Changing a nanobody's contacts with a bacterial DUF86 domain-containing protein

One glutamate on a helix of the target shares hydrogen bonds with three consecutive residues of the starting binder. The target is a DUF86 domain-containing protein from bacteria, and the binder is a nanobody. Every structure and every binding outcome described here was computed, not measured. Residues are numbered sequentially along each chain.

Target sequence: MTRAVPLLLGELLEATDLIAQYTAELNFDDFAANIEKQDAVVRRLAVIGEAVKGLPEPFRAQYPEVPWRSIAGARDILVHEYFRVDLELAWEMVQTELPELARQVRRIMTAEGLASGGAL
Starting nanobody: EVQLVESGGGLVQPGGSLRLSCVGSGRFFRYHYMGWYRQAPGQEPEFLARITWLGFTDYADSVKGRFTISRDLAKSTVYLQMDYLKPEDTAVYYCNAEGRVYNIQAWGQGTQVTVSS

In silico complex, binder last:
Amino acid sequence: MTRAVPLLLGELLEATDLIAQYTAELNFDDFAANIEKQDAVVRRLAVIGEAVKGLPEPFRAQYPEVPWRSIAGARDILVHEYFRVDLELAWEMVQTELPELARQVRRIMTAEGLASGGAL
Amino acid sequence: EVQLVESGGGLVQPGGSLRLSCVGSGRFFRYHYMGWYRQAPGQEPEFLARITWLGFTDYADSVKGRFTISRDLAKSTVYLQMDYLKPEDTAVYYCNAEGRVYNIQAWGQGTQVTVSS
Repeated sequence: MTRAVPLLLGELLEATDLIAQYTAELNFDDFAANIEKQDAVVRRLAVIGEAVKGLPEPFRAQYPEVPWRSIAGARDILVHEYFRVDLELAWEMVQTELPELARQVRRIMTAEGLASGGAL
Repeated sequence: EVQLVESGGGLVQPGGSLRLSCVGSGRFFRYHYMGWYRQAPGQEPEFLARITWLGFTDYADSVKGRFTISRDLAKSTVYLQMDYLKPEDTAVYYCNAEGRVYNIQAWGQGTQVTVSS
């Protein structure tokens, strides 16, 4: 049924870190020309979505500043609309939204007294 | 090119409420995060609120708790709900859009909000 919250938050951070790693040193044109990187990002977004869906509703309600529902559906928006459709939106997610998600998850882990690496 | 049109400004009494709307056009709007700024005469523009495409929000301390930003992606519209308005909220309010892919900003023409008895 539900996984432990610390495990699911850790999965969120790991997936955002992998996306950052996959796209390091790329600009948009590099990303747009690299289907392997595009596919890897889409796969990690699906992992993020599943982790969010596993978080208990009461837990998500404690942190309404995080758009949990939108994050859970982010992969479907990118793929469903136009095949590999919206490379510009995918790039916005990589450059802006996912770093913000990672920041918020680290903040939440600190607030919950969980080990997150927030000592840095 | 993104074009932004604000509406909903007007005259309101202290303690009142207004809802500003910003309608965007062009594909740029779909991928931007959106914000609201205001400028009173002789003042620099003041950041008020921002919402990202996924829905992360950020607010200036001066309006936190009184103003709420939201967006309706289907209508290409961003809203600023302003409650408990004070005379010091009197300004021209601007909608702003920013895209990271192109590092471009777009601004609306502004809508006047006047709070006075």

That glutamate is the target's Glu97. Around it lay more acids (Asp86, Glu88, Glu92, Glu100) and a greasy surface that included Ile71, Ile77, Leu89, Met93 and Leu101. In the modelled starting complex, the binder's first loop put Arg27 and Arg30 near Glu88 and Asp86. The second loop laid Trp53, Leu54 and Phe56 on the greasy surface, and the third ran along Glu88 and Glu92. The starting design was the first incumbent, and a mutant replaced it only when predicted to bind better.

The first mutant carried p.Tyr31Arg/p.Leu54Tyr. Binder Tyr31, in the first loop, had hydrogen-bonded to Asp86 and rested on Glu88 and Leu89. Leu54, in the second loop, had touched Ser70, Met93 and Glu97, with backbone hydrogen bonds to Ser70 and Glu97. One would expect this mutant to bind the target much more weakly than the incumbent, which therefore stayed. The model settled on no reliable placement for either new side chain. Tyrosine is larger and more polar than leucine, which may have suited the spot beside Met93 poorly, but the two changes were not separated.

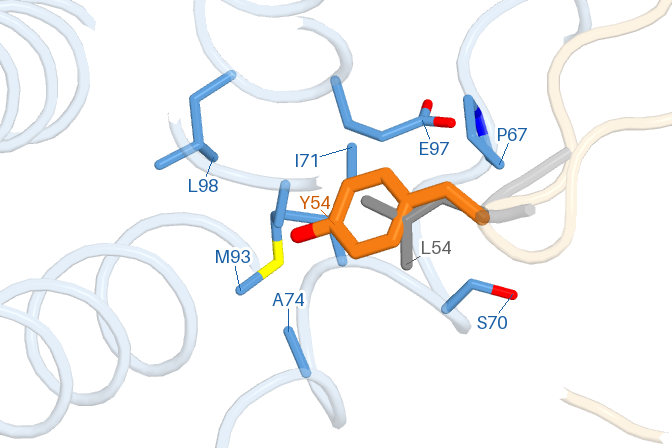
p.Leu54Tyr near target residues Ser70, Met93 and Glu97, with the old side chain in gray, the new one in orange and the target in blue. Throughout, dashed lines are the polar contacts of just the one model drawn; the text counts only contacts that most of the models share.

The next mutant altered three neighbors in the third loop: p.Arg100Leu/p.Val101Leu/p.Tyr102Ser. Arg100 and Val101 each had a backbone hydrogen bond to Glu92. Val101 also touched Phe28 and Trp91 of the target, and Tyr102 hydrogen-bonded to Glu88. Against the target, this mutant was predicted to perform far worse than the incumbent, which was kept. No trustworthy pose emerged. Serine lacks tyrosine's aromatic ring, a possible loss beside Glu88, though any of the three changes could have contributed.

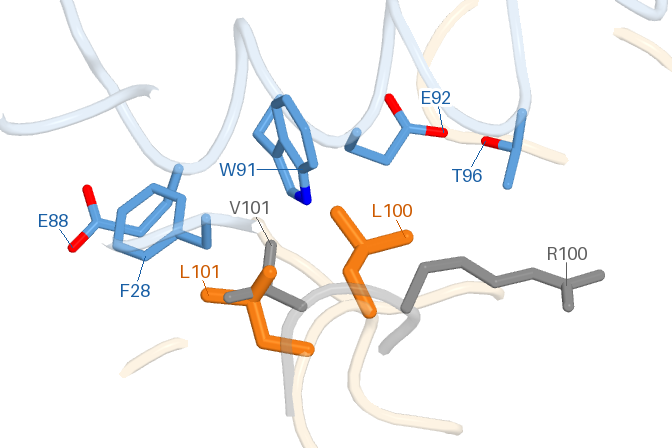
p.Val101Leu and p.Arg100Leu near target residues Phe28, Trp91 and Glu92.

Again from the starting design, a mutant combined p.Thr52Ser/p.Arg100Leu. Thr52, in the second loop, had hydrogen-bonded to Glu97, and Arg100 had met Glu92 partly through its backbone. With these changes, the binder's predicted affinity was preserved, and the incumbent stayed. Ser52 kept the hydrogen bond to Glu97. Leu100 kept the backbone hydrogen bond to Glu92 and also touched Gln95. Serine retains threonine's hydroxyl, and a backbone bond does not depend on arginine's charge, which probably explains the tie.

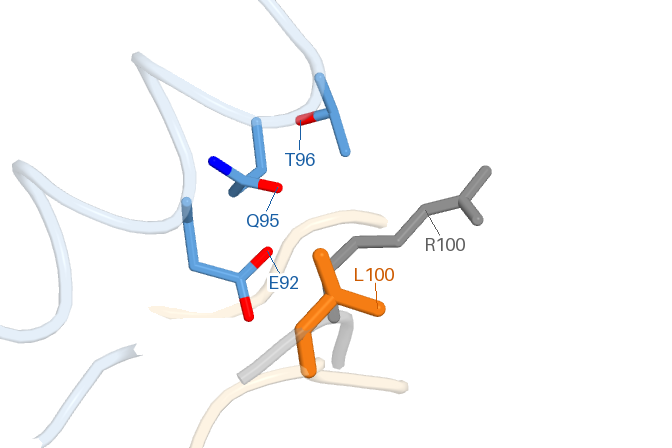
p.Arg100Leu near target residues Glu92, Gln95 and Thr96.

The following mutant carried p.Arg27His/p.Phe56His. Arg27 had formed a salt bridge with Glu88. Phe56, in the second loop, had been surrounded by Val66, Pro67, Ile71, Glu100, Leu101 and Gln104. One would expect this mutant to bind the target much more weakly than the incumbent, which went on unchanged. Neither histidine was placed with confidence. Histidine is more polar than phenylalanine, a likely handicap beside Ile71 and Leu101, but the change at Arg27 may have mattered too.

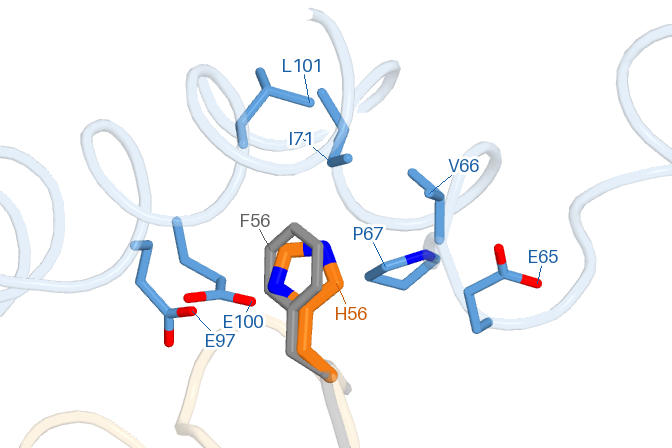
p.Phe56His laid onto the earlier design's pose, near target residues Pro67, Ile71 and Leu101.

The same two positions changed differently in p.Arg27Asn/p.Phe56Tyr, so the same salt bridge and the same greasy contacts were at stake. Against the target, this mutant was predicted to perform worse than the incumbent, which was retained. Asn27 made no lasting contact. Tyr56 gained a hydrogen bond to Gln104 but no longer touched Ile71 or Leu101. The added hydroxyl may have fitted this greasy spot less well, and the lost charge at position 27 may also have counted.

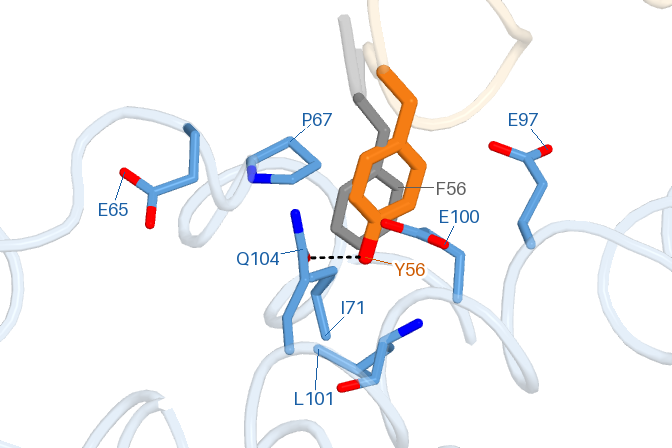
p.Phe56Tyr near target residues Pro67, Ile71, Leu101 and Gln104.

Next came p.His32Ile/p.Trp53Phe. His32, in the first loop, had made no lasting contact. Trp53, in the second, had lain against Ile77 and Leu89, with a backbone hydrogen bond to Glu97. With these changes, the binder's affinity was predicted to climb, and this mutant became the incumbent. Ile32 now touched Glu92, Thr96 and Glu97. Phe53 kept its earlier contacts and added Met93, while Arg30 formed a salt bridge with Glu88. The gain probably reflects greater greasy contact, though the share of each change is unknown.

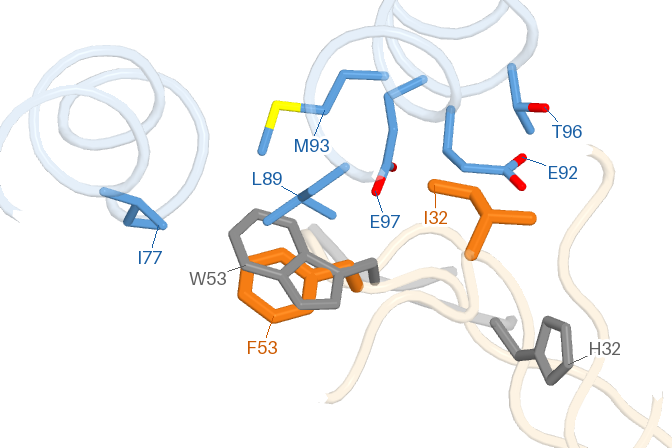
p.Trp53Phe and p.His32Ile near target residues Ile77, Leu89, Met93 and Thr96.

On that new background, a mutant joined p.Leu54Phe/p.Gly99Leu/p.Tyr102Ile. Leu54 held its backbone hydrogen bonds to Ser70 and Glu97 and touched Ala74 and Met93. Gly99 only grazed Glu92, and Tyr102 only grazed Phe28 of the target. One would expect this mutant to bind the target more weakly than the incumbent, which stayed. Yet Phe54 added Ile71, Leu99 reached Glu92, and Ile102 reached Glu88. Thr52 and Phe56 each lost a contact, but the contacts as a whole do not explain the result.

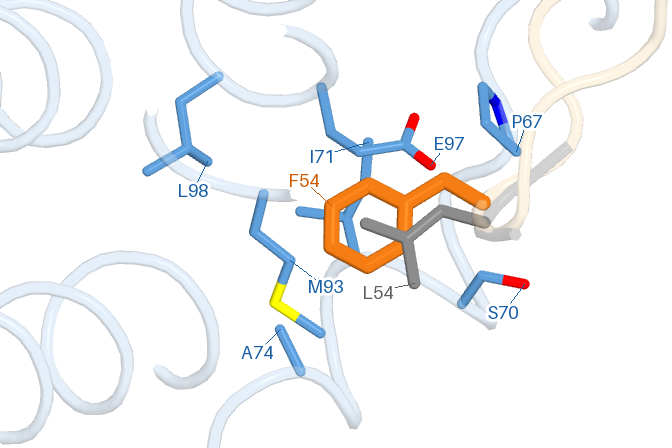
p.Leu54Phe near target residues Ser70, Ile71, Ala74 and Met93.

Another mutant of the same incumbent carried p.Phe56Leu/p.Gly99Ala/p.Tyr102Ala. Phe56 lay on Pro67, Ile71, Glu100 and Leu101, while Gly99 and Tyr102 made only marginal contact. Against the target, this mutant was predicted to perform far worse than the incumbent, which was not replaced. The model gave no dependable pose. Leucine and alanine both lack the aromatic rings they replaced, which may have cost contact area, but the loss cannot be assigned to one position.

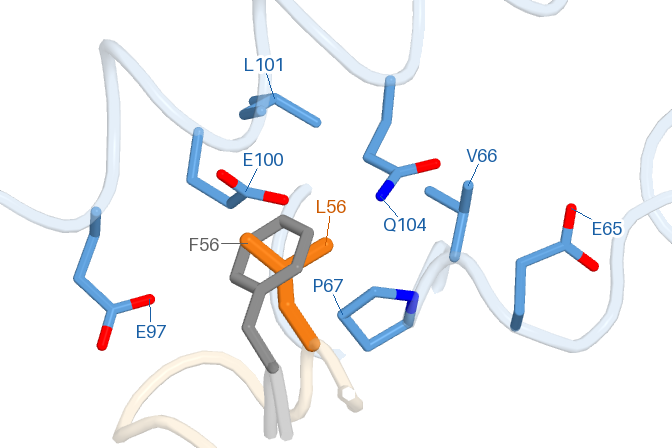
p.Phe56Leu near target residues Pro67, Glu100 and Leu101.

In the second loop, p.Leu54Ala/p.Gly55Trp came next. Leu54 still bridged Ser70, Ala74, Met93 and Glu97, and neighboring Gly55 brushed Pro67 and Glu97. With these changes, the binder's affinity was predicted to slip badly, so the incumbent remained. Neither residue received a reliable placement. Alanine offers less greasy surface than leucine, and tryptophan is far bulkier than glycine; either could have been responsible.

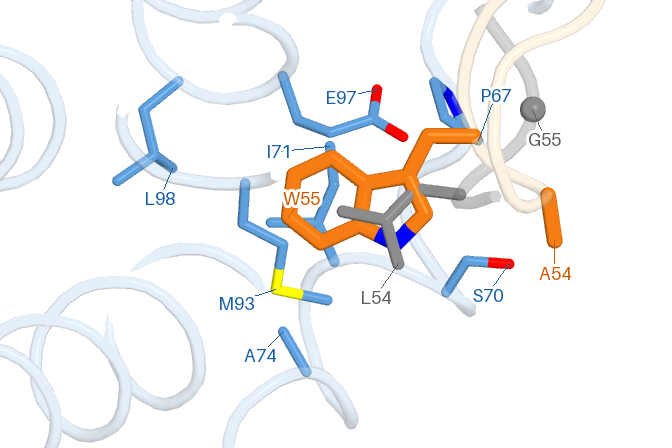
p.Leu54Ala and p.Gly55Trp near target residues Pro67, Ser70, Met93 and Glu97.

The next mutant was p.Arg27Thr/p.Thr52Ser/p.Gly99Lys. In this incumbent Arg27 no longer had a lasting contact, Thr52 hydrogen-bonded to Glu97, and Gly99 sat at the edge of Glu92. One would expect this mutant to bind the target more tightly than the incumbent, whose place it took. Lys99 formed a salt bridge with Glu88, and Ser52 kept its bond to Glu97. Some contacts disappeared, including the salt bridge between Arg30 and Glu88. A positive charge near these acids may have helped, but the three changes were not isolated.

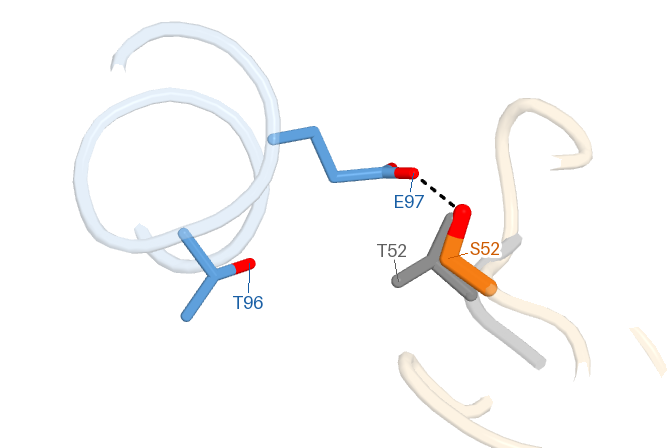
p.Thr52Ser near target residues Thr96 and Glu97.

From this incumbent came p.Ile32Met/p.Tyr102Arg. Ile32 touched Glu92 and Glu97, and Tyr102 lay against Phe28 of the target. Against the target, this mutant was predicted to perform worse than the incumbent, which was kept. Met32 lost lasting contact. Arg102 gained a salt bridge with Glu88 but gave up the contact with Phe28. Losing greasy and aromatic surface may have outweighed the added charge, although the two effects cannot be told apart.

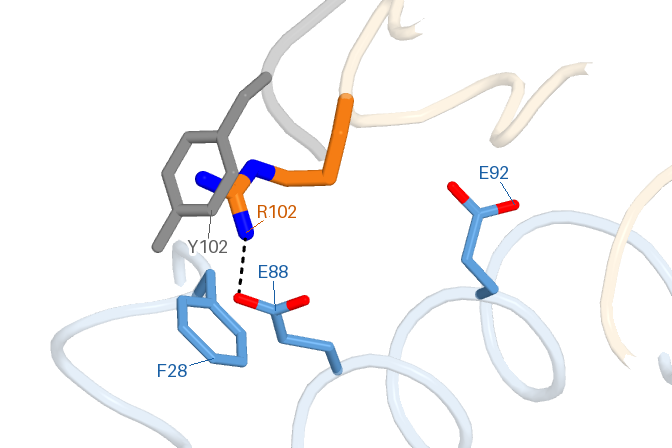
p.Tyr102Arg near target residues Phe28, Glu88 and Glu92.

A further mutant carried p.Phe28Ala/p.Ser52Gly. The binder's own Phe28 made no lasting contact, whereas Ser52 hydrogen-bonded to Glu97. With these changes, the binder's affinity was predicted to climb, and the mutant became the incumbent. Gly52 merely skimmed Glu97, and the salt bridge from Lys99 to Glu88 was lost. Elsewhere, Arg30 gained a hydrogen bond to the backbone of Ile77 and contact with His80, while Ile32 reached Met93. These gains may have compensated, but the contacts do not settle the cause.

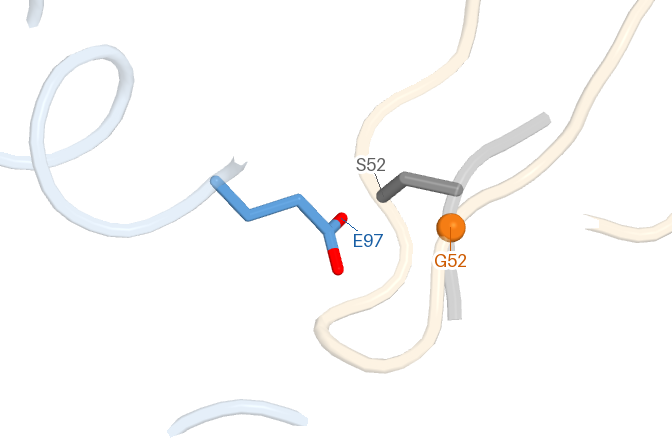
p.Ser52Gly near target residue Glu97.

The new incumbent was then changed by p.Tyr33Leu/p.Gly52Ser/p.Phe56Glu. Tyr33, in the first loop, touched Thr96; Gly52 scarcely met Glu97; and Phe56 lay among Val66, Pro67, Ile71, Glu100 and Leu101. One would expect this mutant to bind the target much more weakly than the incumbent, which stayed. No credible pose resulted. Glu56 would bring negative charge close to Glu97 and Glu100, a likely source of repulsion, though the other changes were untested alone.

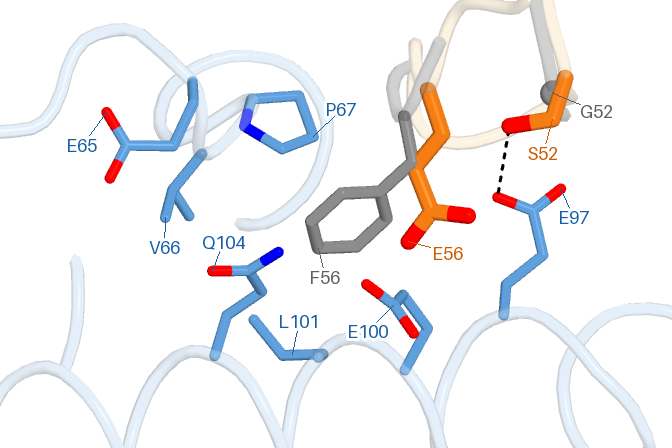
p.Phe56Glu and p.Gly52Ser near target residues Pro67, Glu97, Glu100 and Leu101.

In the third loop, p.Arg100Leu/p.Tyr102Gly followed. Arg100 had a backbone hydrogen bond to Glu92, and Tyr102 both touched and hydrogen-bonded to Glu88. Against the target, this mutant was predicted to perform far worse than the incumbent, which was retained. Leu100 touched Glu92 without the backbone bond, and Gly102 made no lasting contact. Lys99 regained its salt bridge with Glu88. Removing tyrosine's whole side chain is a plausible cause, but the pair was not separated.

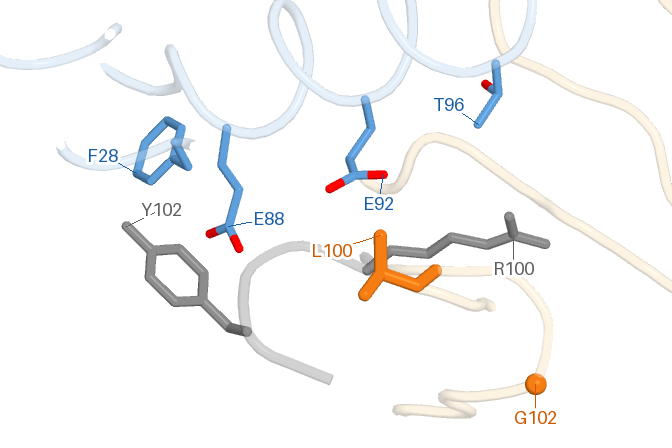
p.Arg100Leu and p.Tyr102Gly near target residues Glu88 and Glu92.

Another mutant combined p.Arg30Gly/p.Tyr31Asn/p.Val101Pro. Arg30 made a salt bridge with Asp86, hydrogen-bonded to the backbone of Ile77 and touched His80. Tyr31 grazed Leu89, and Val101 had a backbone hydrogen bond to Glu92. With these changes, the binder's affinity was predicted to slip badly, leaving the incumbent in place. Gly30 made no lasting contact, Asn31 touched Leu89, and Pro101 reached Phe28 and Trp91 but lost the bond to Glu92. Losing arginine's charge opposite Asp86 probably hurt, perhaps alongside the other changes.

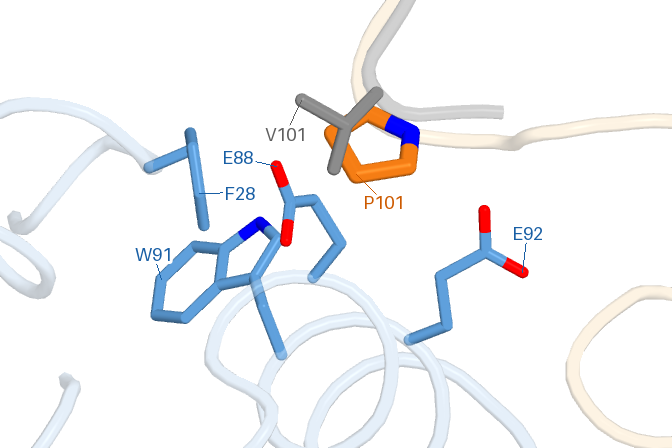
p.Val101Pro near target residues Phe28, Trp91 and Glu92.

The mutant after that carried p.Phe29Leu/p.Gly52Ser/p.Arg100Leu/p.Gln105Asn. Phe29 grazed Leu89, Gly52 skimmed Glu97, Arg100 had its backbone hydrogen bond to Glu92, and Gln105 had no lasting contact. One would expect this mutant to bind the target more tightly than the incumbent, which it replaced. Ser52 hydrogen-bonded to Glu97, and Leu100 kept the backbone bond while also touching Glu92. Lys99 again paired with Glu88. Leu29 and Asn105 made no lasting contact. The restored hydroxyl at position 52 may have helped, but credit belongs to the set.

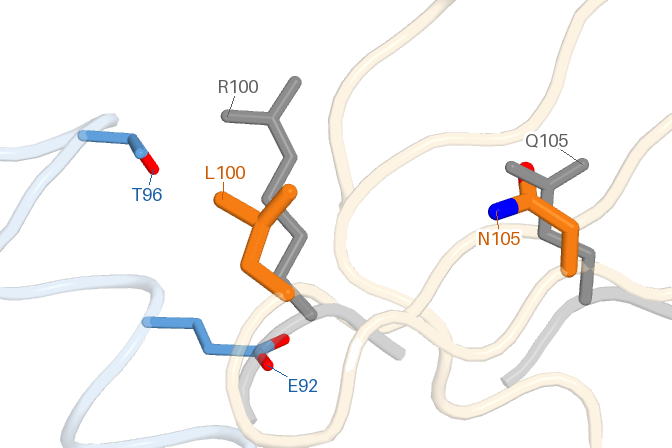
p.Arg100Leu and p.Gln105Asn near target residues Glu92 and Thr96.

That was the last mutant, and it was the best overall, with a predicted affinity far better than that of the starting design.

Final nanobody: EVQLVESGGGLVQPGGSLRLSCVGSGTALRYIYMGWYRQAPGQEPEFLARISFLGFTDYADSVKGRFTISRDLAKSTVYLQMDYLKPEDTAVYYCNAEKLVYNINAWGQGTQVTVSS

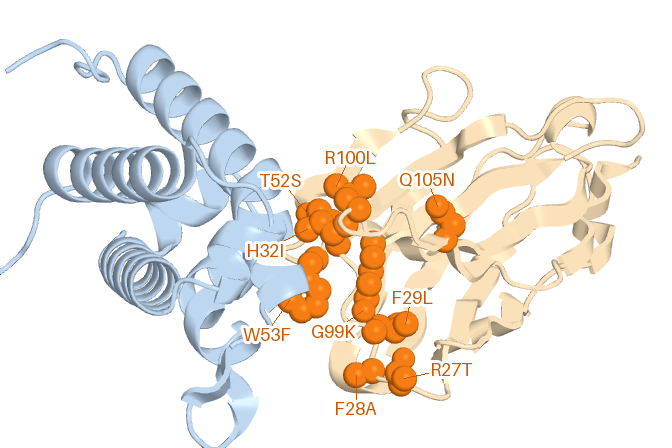
The whole final complex, with the target in pale blue, the binder in pale orange and the side chains that differ from the start as orange spheres.

The predictions favored a binder that matches both the acids and the greasy surface of this target. At position 56 they favored phenylalanine: histidine, tyrosine, leucine and glutamate all came in weaker mutants. Position 54 favored leucine over tyrosine, phenylalanine and alanine, and position 102 favored tyrosine over every replacement tried. Since all these changes came in combinations, the lessons are consistent, not proven.

Isoleucine at 32 and phenylalanine at 53 arrived together in a better mutant and suited the greasy area around Ile77, Leu89 and Met93. Arginine at 30 is worth keeping opposite Asp86, and lysine at 99 can pair with Glu88, although that salt bridge came and went. Position 52 tolerated small residues, with serine able to hydrogen-bond to Glu97. Position 100 accepted leucine in some combinations, probably because its link to Glu92 runs through the backbone. Valine at 101 is the safer choice, as leucine and proline appeared only in much weaker mutants.

The predictions advise against negative charge near Glu97 and Glu100, and against trading away the aromatic rings at 56 and 102. They also caution that an added contact, even a salt bridge, does not guarantee tighter predicted binding.